Refining a helical minibinder against an AraC/XylS-type helix-turn-helix protein

The starting design is an 88-residue minibinder that lays two helices against its target, an HTH araC/xylS-type domain-containing protein from Actinomycetes. All structures and binding outcomes here come from computer prediction, not measurement.

Target sequence: MGHLPARRPAALDRLAERAGLSSRSLARRFTEQLGTSPGKWLLRQRLDAARVMLEQTDLPVETIATRVGLTSAVNLRRRFRAYLGTTPGAYRRTFGQP

Starting binder sequence: PTREAREDARILKAAIELSLESIEEYKEARRSGRVSEEEVRELREEARLYIRLTRIKAGFVLEANGNPPELAERFERIGDDLERRLNA

In silico complex, binder last:
Amino acid sequence: MGHLPARRPAALDRLAERAGLSSRSLARRFTEQLGTSPGKWLLRQRLDAARVMLEQTDLPVETIATRVGLTSAVNLRRRFRAYLGTTPGAYRRTFGQP
Amino acid sequence: PTREAREDARILKAAIELSLESIEEYKEARRSGRVSEEEVRELREEARLYIRLTRIKAGFVLEANGNPPELAERFERIGDDLERRLNA
């Protein structure tokens, strides 16, 4: 049997368990230090990685979505628009390499 | 040290351990050929996530200790080494 991420606890829950903290305690500490929820922070990390890939590569948006840990291009487009106010395609046209 | 400082140290240690473990999970999945390319990429991204968390928590631990340059350099090397392992 292969290892599948969907069969595992979420990455932050694993971190809490390993650190000997409840997930709630980890989330509280995380929020106190970073000013945002762990889930929102994680999403921003993935979207920032997508933004860098749009700038630096010619990879299809679908490939970028899977590489940054989002489920689909549809999901990436929706969340990217909420994050940056524009679509991945439009972003690439403005800031991508010639 | 305060309770918060002890918690941050535990979280940092856990993040380093999970970084190493997830890097090995990714490499085994890549070597084995028993999981899809999509699953291999997901494992790589999980490893990268723990490395980012390691760097973030290292920053807070460093700050709590008054930002000694030697500790800063050691934490930077830890993060760089984890990234090298991931990319090897």

On the binder's first helix, Ile11 and Leu18 meet target leucines, while Asp8, Glu17, Glu21 and Glu25 pair with target arginines. On the second, Leu49, Leu53, Ile56 and Phe60 cover a patch that includes the target's Leu34, Trp41 and Leu42. Each variant makes one substitution in the parent, the best design so far.

With Glu21 changed to Phe, the binder is predicted to hold the target just as tightly. The glutamate forms a salt bridge with the target's Arg18, and the ring rests against that same arginine, perhaps a fair exchange. The parent keeps Glu21.

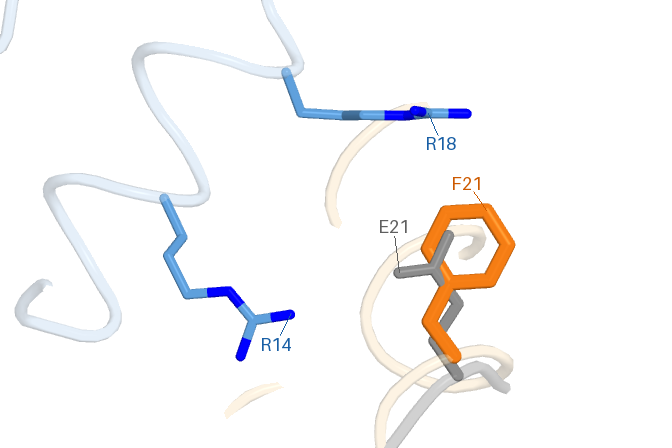
Binder Glu21 to Phe beside target Arg14 and Arg18, with the old side chain gray, the new one orange and target residues blue. Dashes in these pictures mark polar contacts in a single prediction; the text goes by what most predictions agree on, which may be fewer bonds.

Changing Glu25 to Ser likely makes the binder neither tighter nor looser. Salt bridges to the target's Arg8 and Arg14 give way to no lasting contact. Binder Glu46 also pairs with both arginines, which may make Glu25 dispensable. The parent stays.

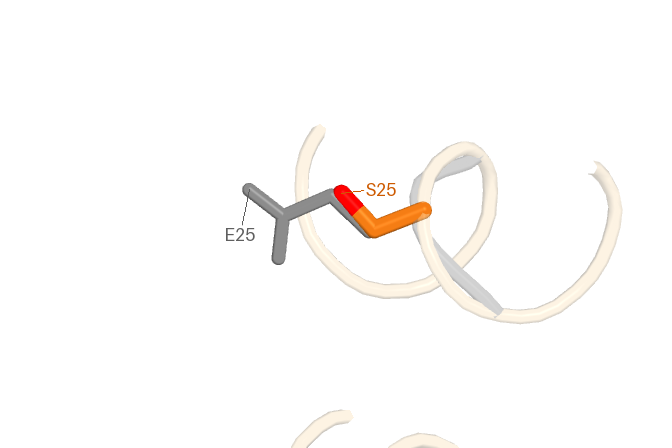
Glu25 to Ser, with the old binder laid onto the new pose and no target residue near enough to draw.

Once Glu4 becomes Arg, the modelled interaction persists unaltered. Both side chains lie against the target's Arg29. The new arginine gains a salt bridge to target Glu32 but puts positive charge beside Arg29, and these effects may cancel. It is not kept.

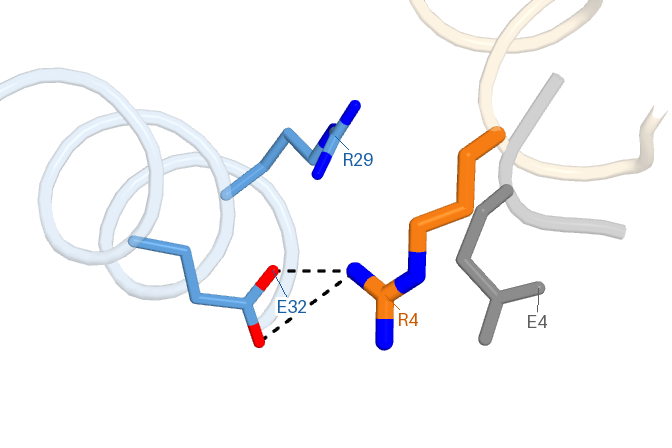
Glu4 to Arg, with target Arg29 and Glu32.

The predicted effect of Ile11 to Glu is strongly negative. Isoleucine nestles among the target's Leu15, Leu21 and Leu26, whereas the variant cannot be placed on the target with confidence. Burying a carboxylate among leucines would strip away its water with no charge to compensate. Ile11 stays.

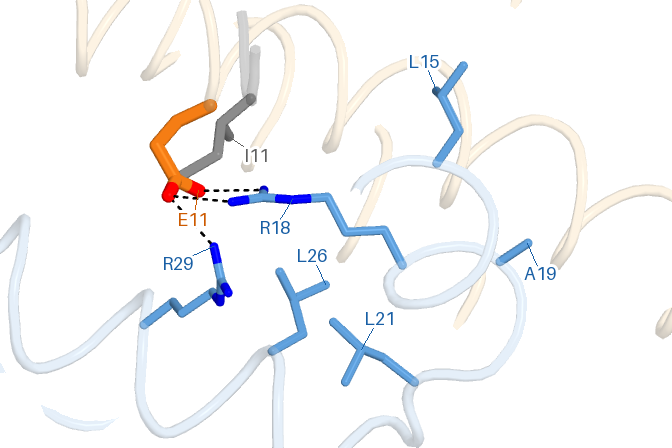
Ile11 to Glu, with target Leu15, Arg18, Ala19, Leu21, Leu26 and Arg29.

With Glu45 changed to Arg, the binder appears to bind more tightly in the model. On the second helix, the glutamate leans against the target's Arg67 and Val68. Arginine keeps those contacts, reaches Gly69 and hydrogen-bonds to the backbone of Thr66 and Arg67. Binder Arg52 also gains contact with target Trp41 and a hydrogen bond to target Gln45. The longer side chain plausibly engages more of this surface. This variant becomes the parent.

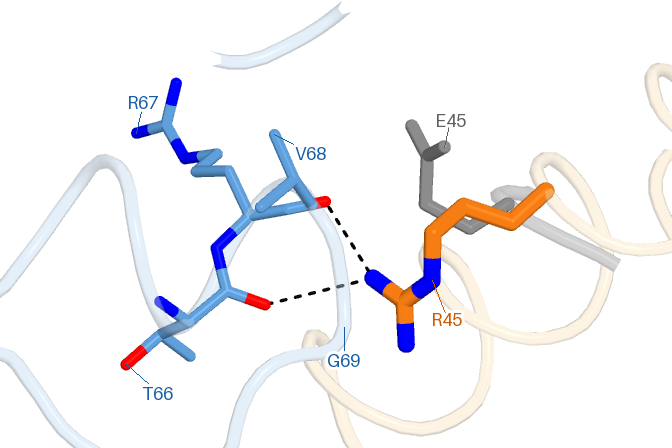
Glu45 to Arg, with target Thr66, Arg67, Val68 and Gly69.

Changing Ser36 to Glu is expected to leave the binder neither tighter nor looser. Neither residue makes a consistent target contact from this binder loop, so the added charge probably has little to act on. The parent is unchanged.

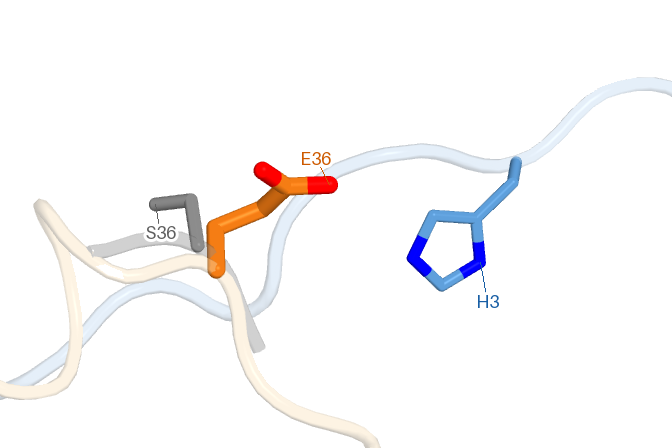
Ser36 to Glu, with target His3.

Once Ile56 becomes Arg, the computed interaction weakens. Arginine still touches the target's Leu34 and Trp41, but binder Leu49 and Arg52 lose Trp41, and Ile11 shifts from target Leu15 to Phe30. A long, charged side chain seems to unsettle this hydrophobic patch, and Ile56 is retained.

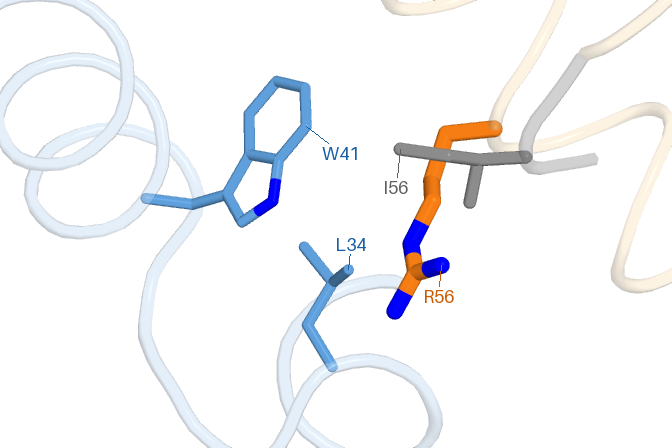
Ile56 to Arg, with target Leu34 and Trp41.

The effect of Glu39 to Thr on predicted binding is neutral. In the current parent, the glutamate hydrogen-bonds to the target's His3, while threonine has no regular partner. That bond, near the end of the target chain, apparently adds little. Glu39 stays.

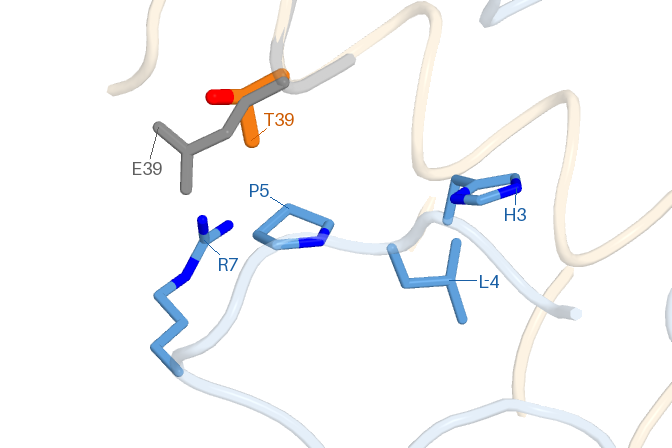
Glu39 to Thr, with target His3, Leu4, Pro5 and Arg7.

With Glu4 changed to Tyr, the binder is predicted to bind less tightly. Tyrosine lies against the target's Arg29 as glutamate does, while far along the interface binder Arg52 loses its hydrogen bond to target Gln45. The local contacts do not explain the decline. The variant is dropped.

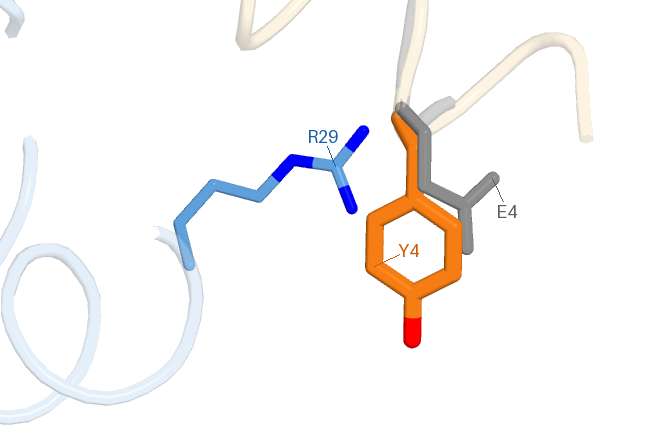
Glu4 to Tyr, with target Arg29.

Changing Glu4 to Gln likely leaves the binder as tight as the parent. Contact with the target's Arg29 survives. Glutamate, arginine and glutamine fare alike here, suggesting that charge matters little and that a flexible polar side chain suits better than a rigid ring. Glu4 remains.

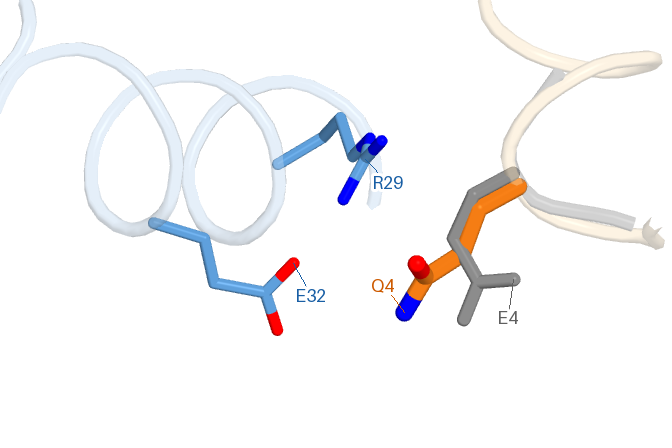
Glu4 to Gln, with target Arg29 and Glu32.

Once Arg41 becomes Gln, the modelled interaction holds steady. Glutamine keeps the contact with the target's Arg67 without pairing like charges, while binder Glu25 loses its salt bridge to target Arg14. Any relief from repulsion seems small or offset, and the parent stands.

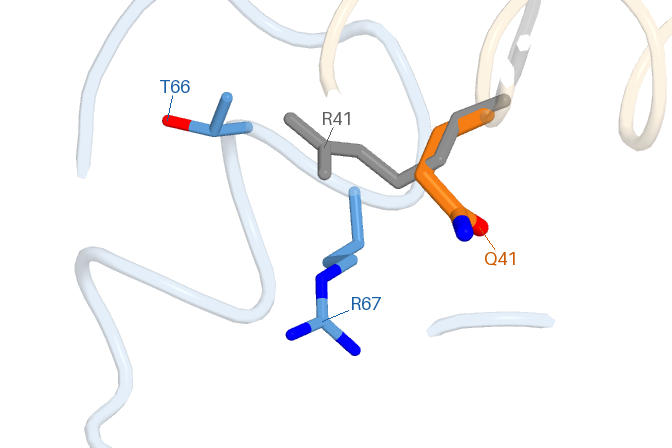
Arg41 to Gln, with target Thr66 and Arg67.

The computed effect of Leu53 to Val is neutral. Leucine contacts the target's Trp41, and valine touches both Trp41 and Leu15. Elsewhere, binder Glu7 gains a salt bridge to target Arg28 and Glu25 loses one to Arg14. The patch appears to accept a smaller side chain that is still hydrophobic. Leu53 is kept.

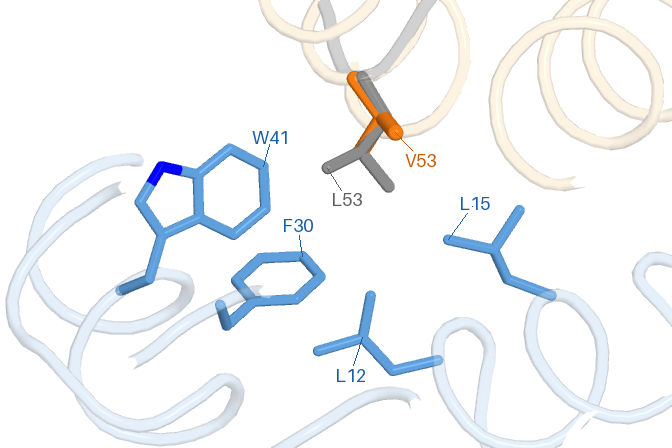
Leu53 to Val, with target Leu12, Leu15, Phe30 and Trp41.

With Arg41 changed to Thr, the binder appears to bind just as tightly in the model. The shorter threonine only grazes the target's Arg67. Together with the glutamine variant, this suggests that neither the contact nor the repulsion counts for much. Arg41 stays.

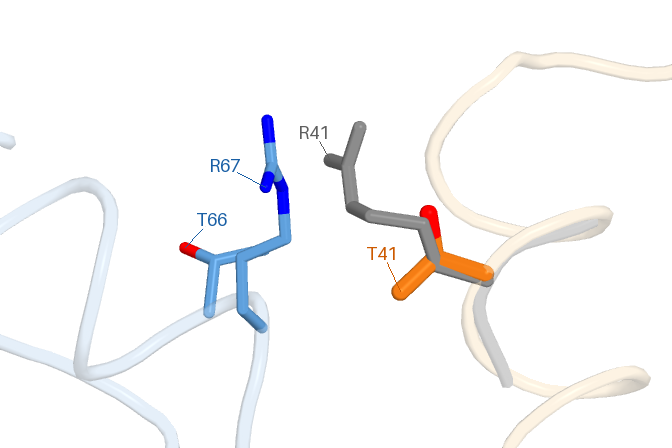
Arg41 to Thr, with target Thr66 and Arg67.

Changing Asp8 to Gln is predicted to make the binder much looser. Aspartate forms a salt bridge with the target's Arg29 and a hydrogen bond with Gln33, whereas glutamine merely brushes Gln33. Binder Glu4 loses Arg29 and Ile11 loses target Leu15. Binder Glu7 picks up a salt bridge to Arg29, but this does not rescue the variant. A short acidic side chain seems to anchor this end of the helix, so Asp8 stays.

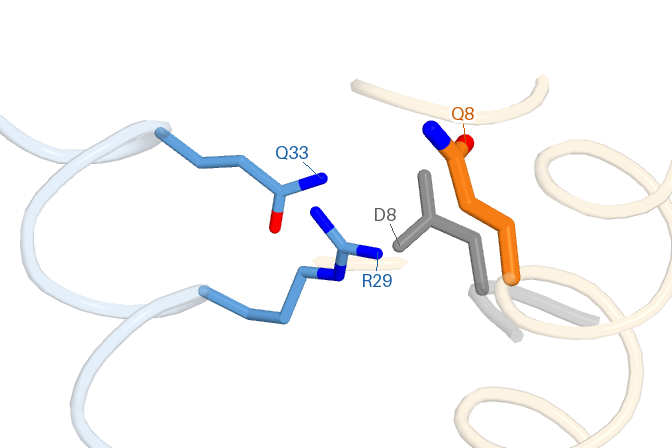
Asp8 to Gln, with target Arg29 and Gln33.

Once Ala15 becomes Glu, the computed interaction weakens sharply. Alanine only just reaches the target's Leu15, yet the variant yields no reliable bound structure. Lying one helical turn from binder Ile11, the site probably lacks room for a larger, charged group. A residue with little contact can still matter by being small. Ala15 is retained.

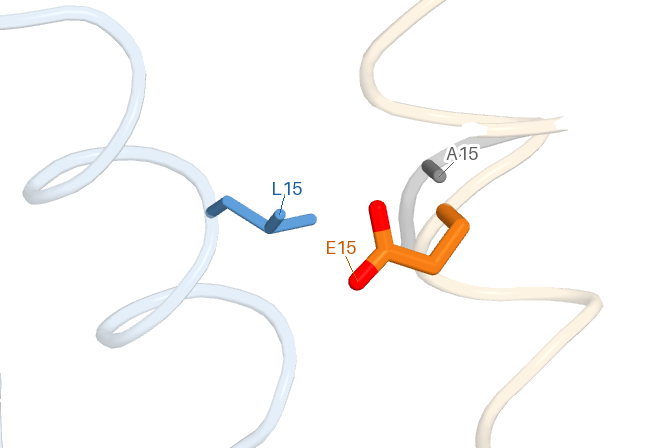
Ala15 to Glu, with the variant laid onto the earlier design's pose beside target Leu15.

The effect of Glu39 to Gln on predicted binding is neutral. The hydrogen bond to the target's His3 gives way to faint contact with Gly2 and Leu4. As with threonine, losing that bond seems to cost nothing, and the parent is unchanged.

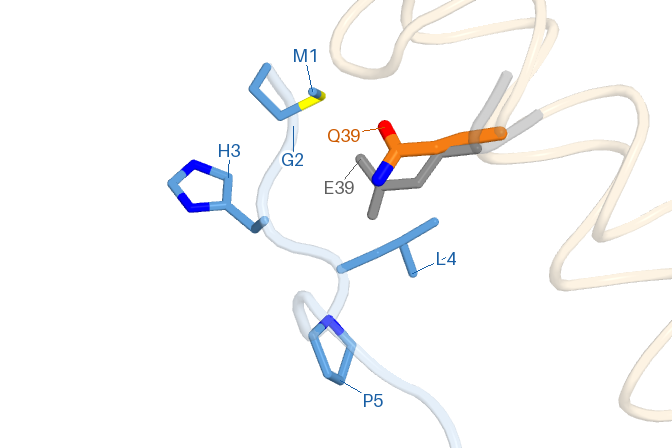
Glu39 to Gln, with target Met1, Gly2, His3, Leu4 and Pro5.

With Arg45 changed to Phe, the binder is predicted to bind more tightly. It gives up the backbone hydrogen bonds and the contacts with target Arg67, Val68 and Gly69, and the ring settles against target Gln45 and Arg46. Binder Glu42 gains a salt bridge to Arg46 and Leu49 reaches Gln45, although Arg52 loses target Trp41. Arginine and phenylalanine both improve on glutamate, so the site may reward a larger side chain that covers more surface, with the uncharged ring better suited to sit beside Arg46. This variant is carried forward.

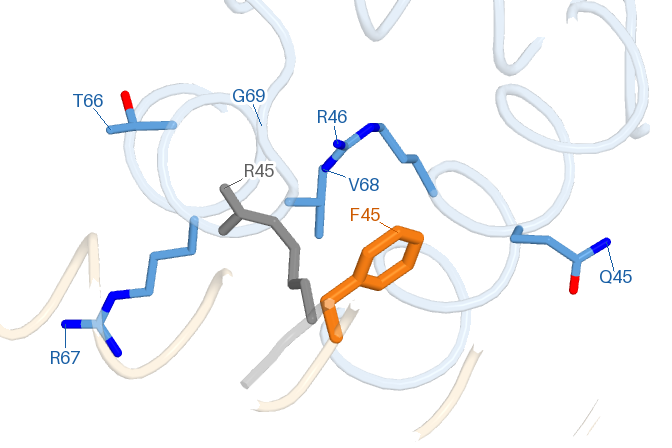
Arg45 to Phe, with target Gln45, Arg46, Thr66, Arg67, Val68 and Gly69.

That variant is the best design overall. It differs from the start only by Glu45 to Phe, yet it is predicted to bind far better, with a confidently modelled interface.

Final binder sequence: PTREAREDARILKAAIELSLESIEEYKEARRSGRVSEEEVRELRFEARLYIRLTRIKAGFVLEANGNPPELAERFERIGDDLERRLNA

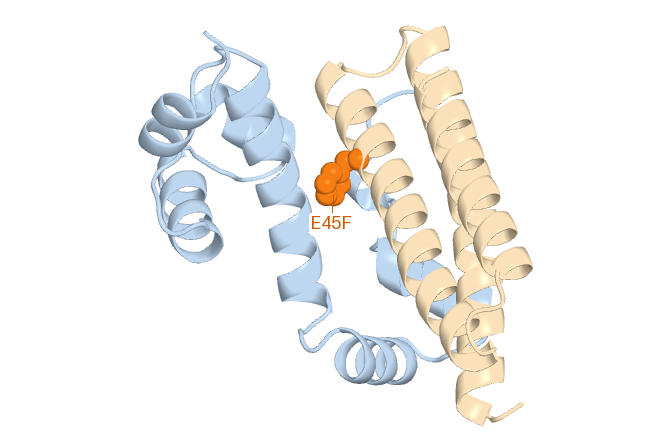
The final complex, with the target pale blue, the binder pale orange and the changed side chain, Phe45, as orange spheres.

For this target, the predictions favor hydrophobic contact framed by well-placed acids. On the binder's first helix, they favor a short acid at position 8 facing target Arg29 and Gln33, a hydrophobic side chain at 11 among the target leucines, and a small one at 15. On the second, they favor an aromatic ring at 45 against target Gln45 and Arg46, and aliphatic residues at 53 and 56 over target Trp41. Binder Leu18, Glu46, Leu49, Tyr50 and Phe60 also line the interface, but their importance is untested.

Binder positions 21, 25, 36, 39 and 41 tolerate the substitutions tried, so a salt bridge or hydrogen bond in a model is not necessarily one the design needs. The predictions argue against charged residues at 11, 15 and 56, against trading Asp8 for a neutral amide, and against tyrosine at position 4.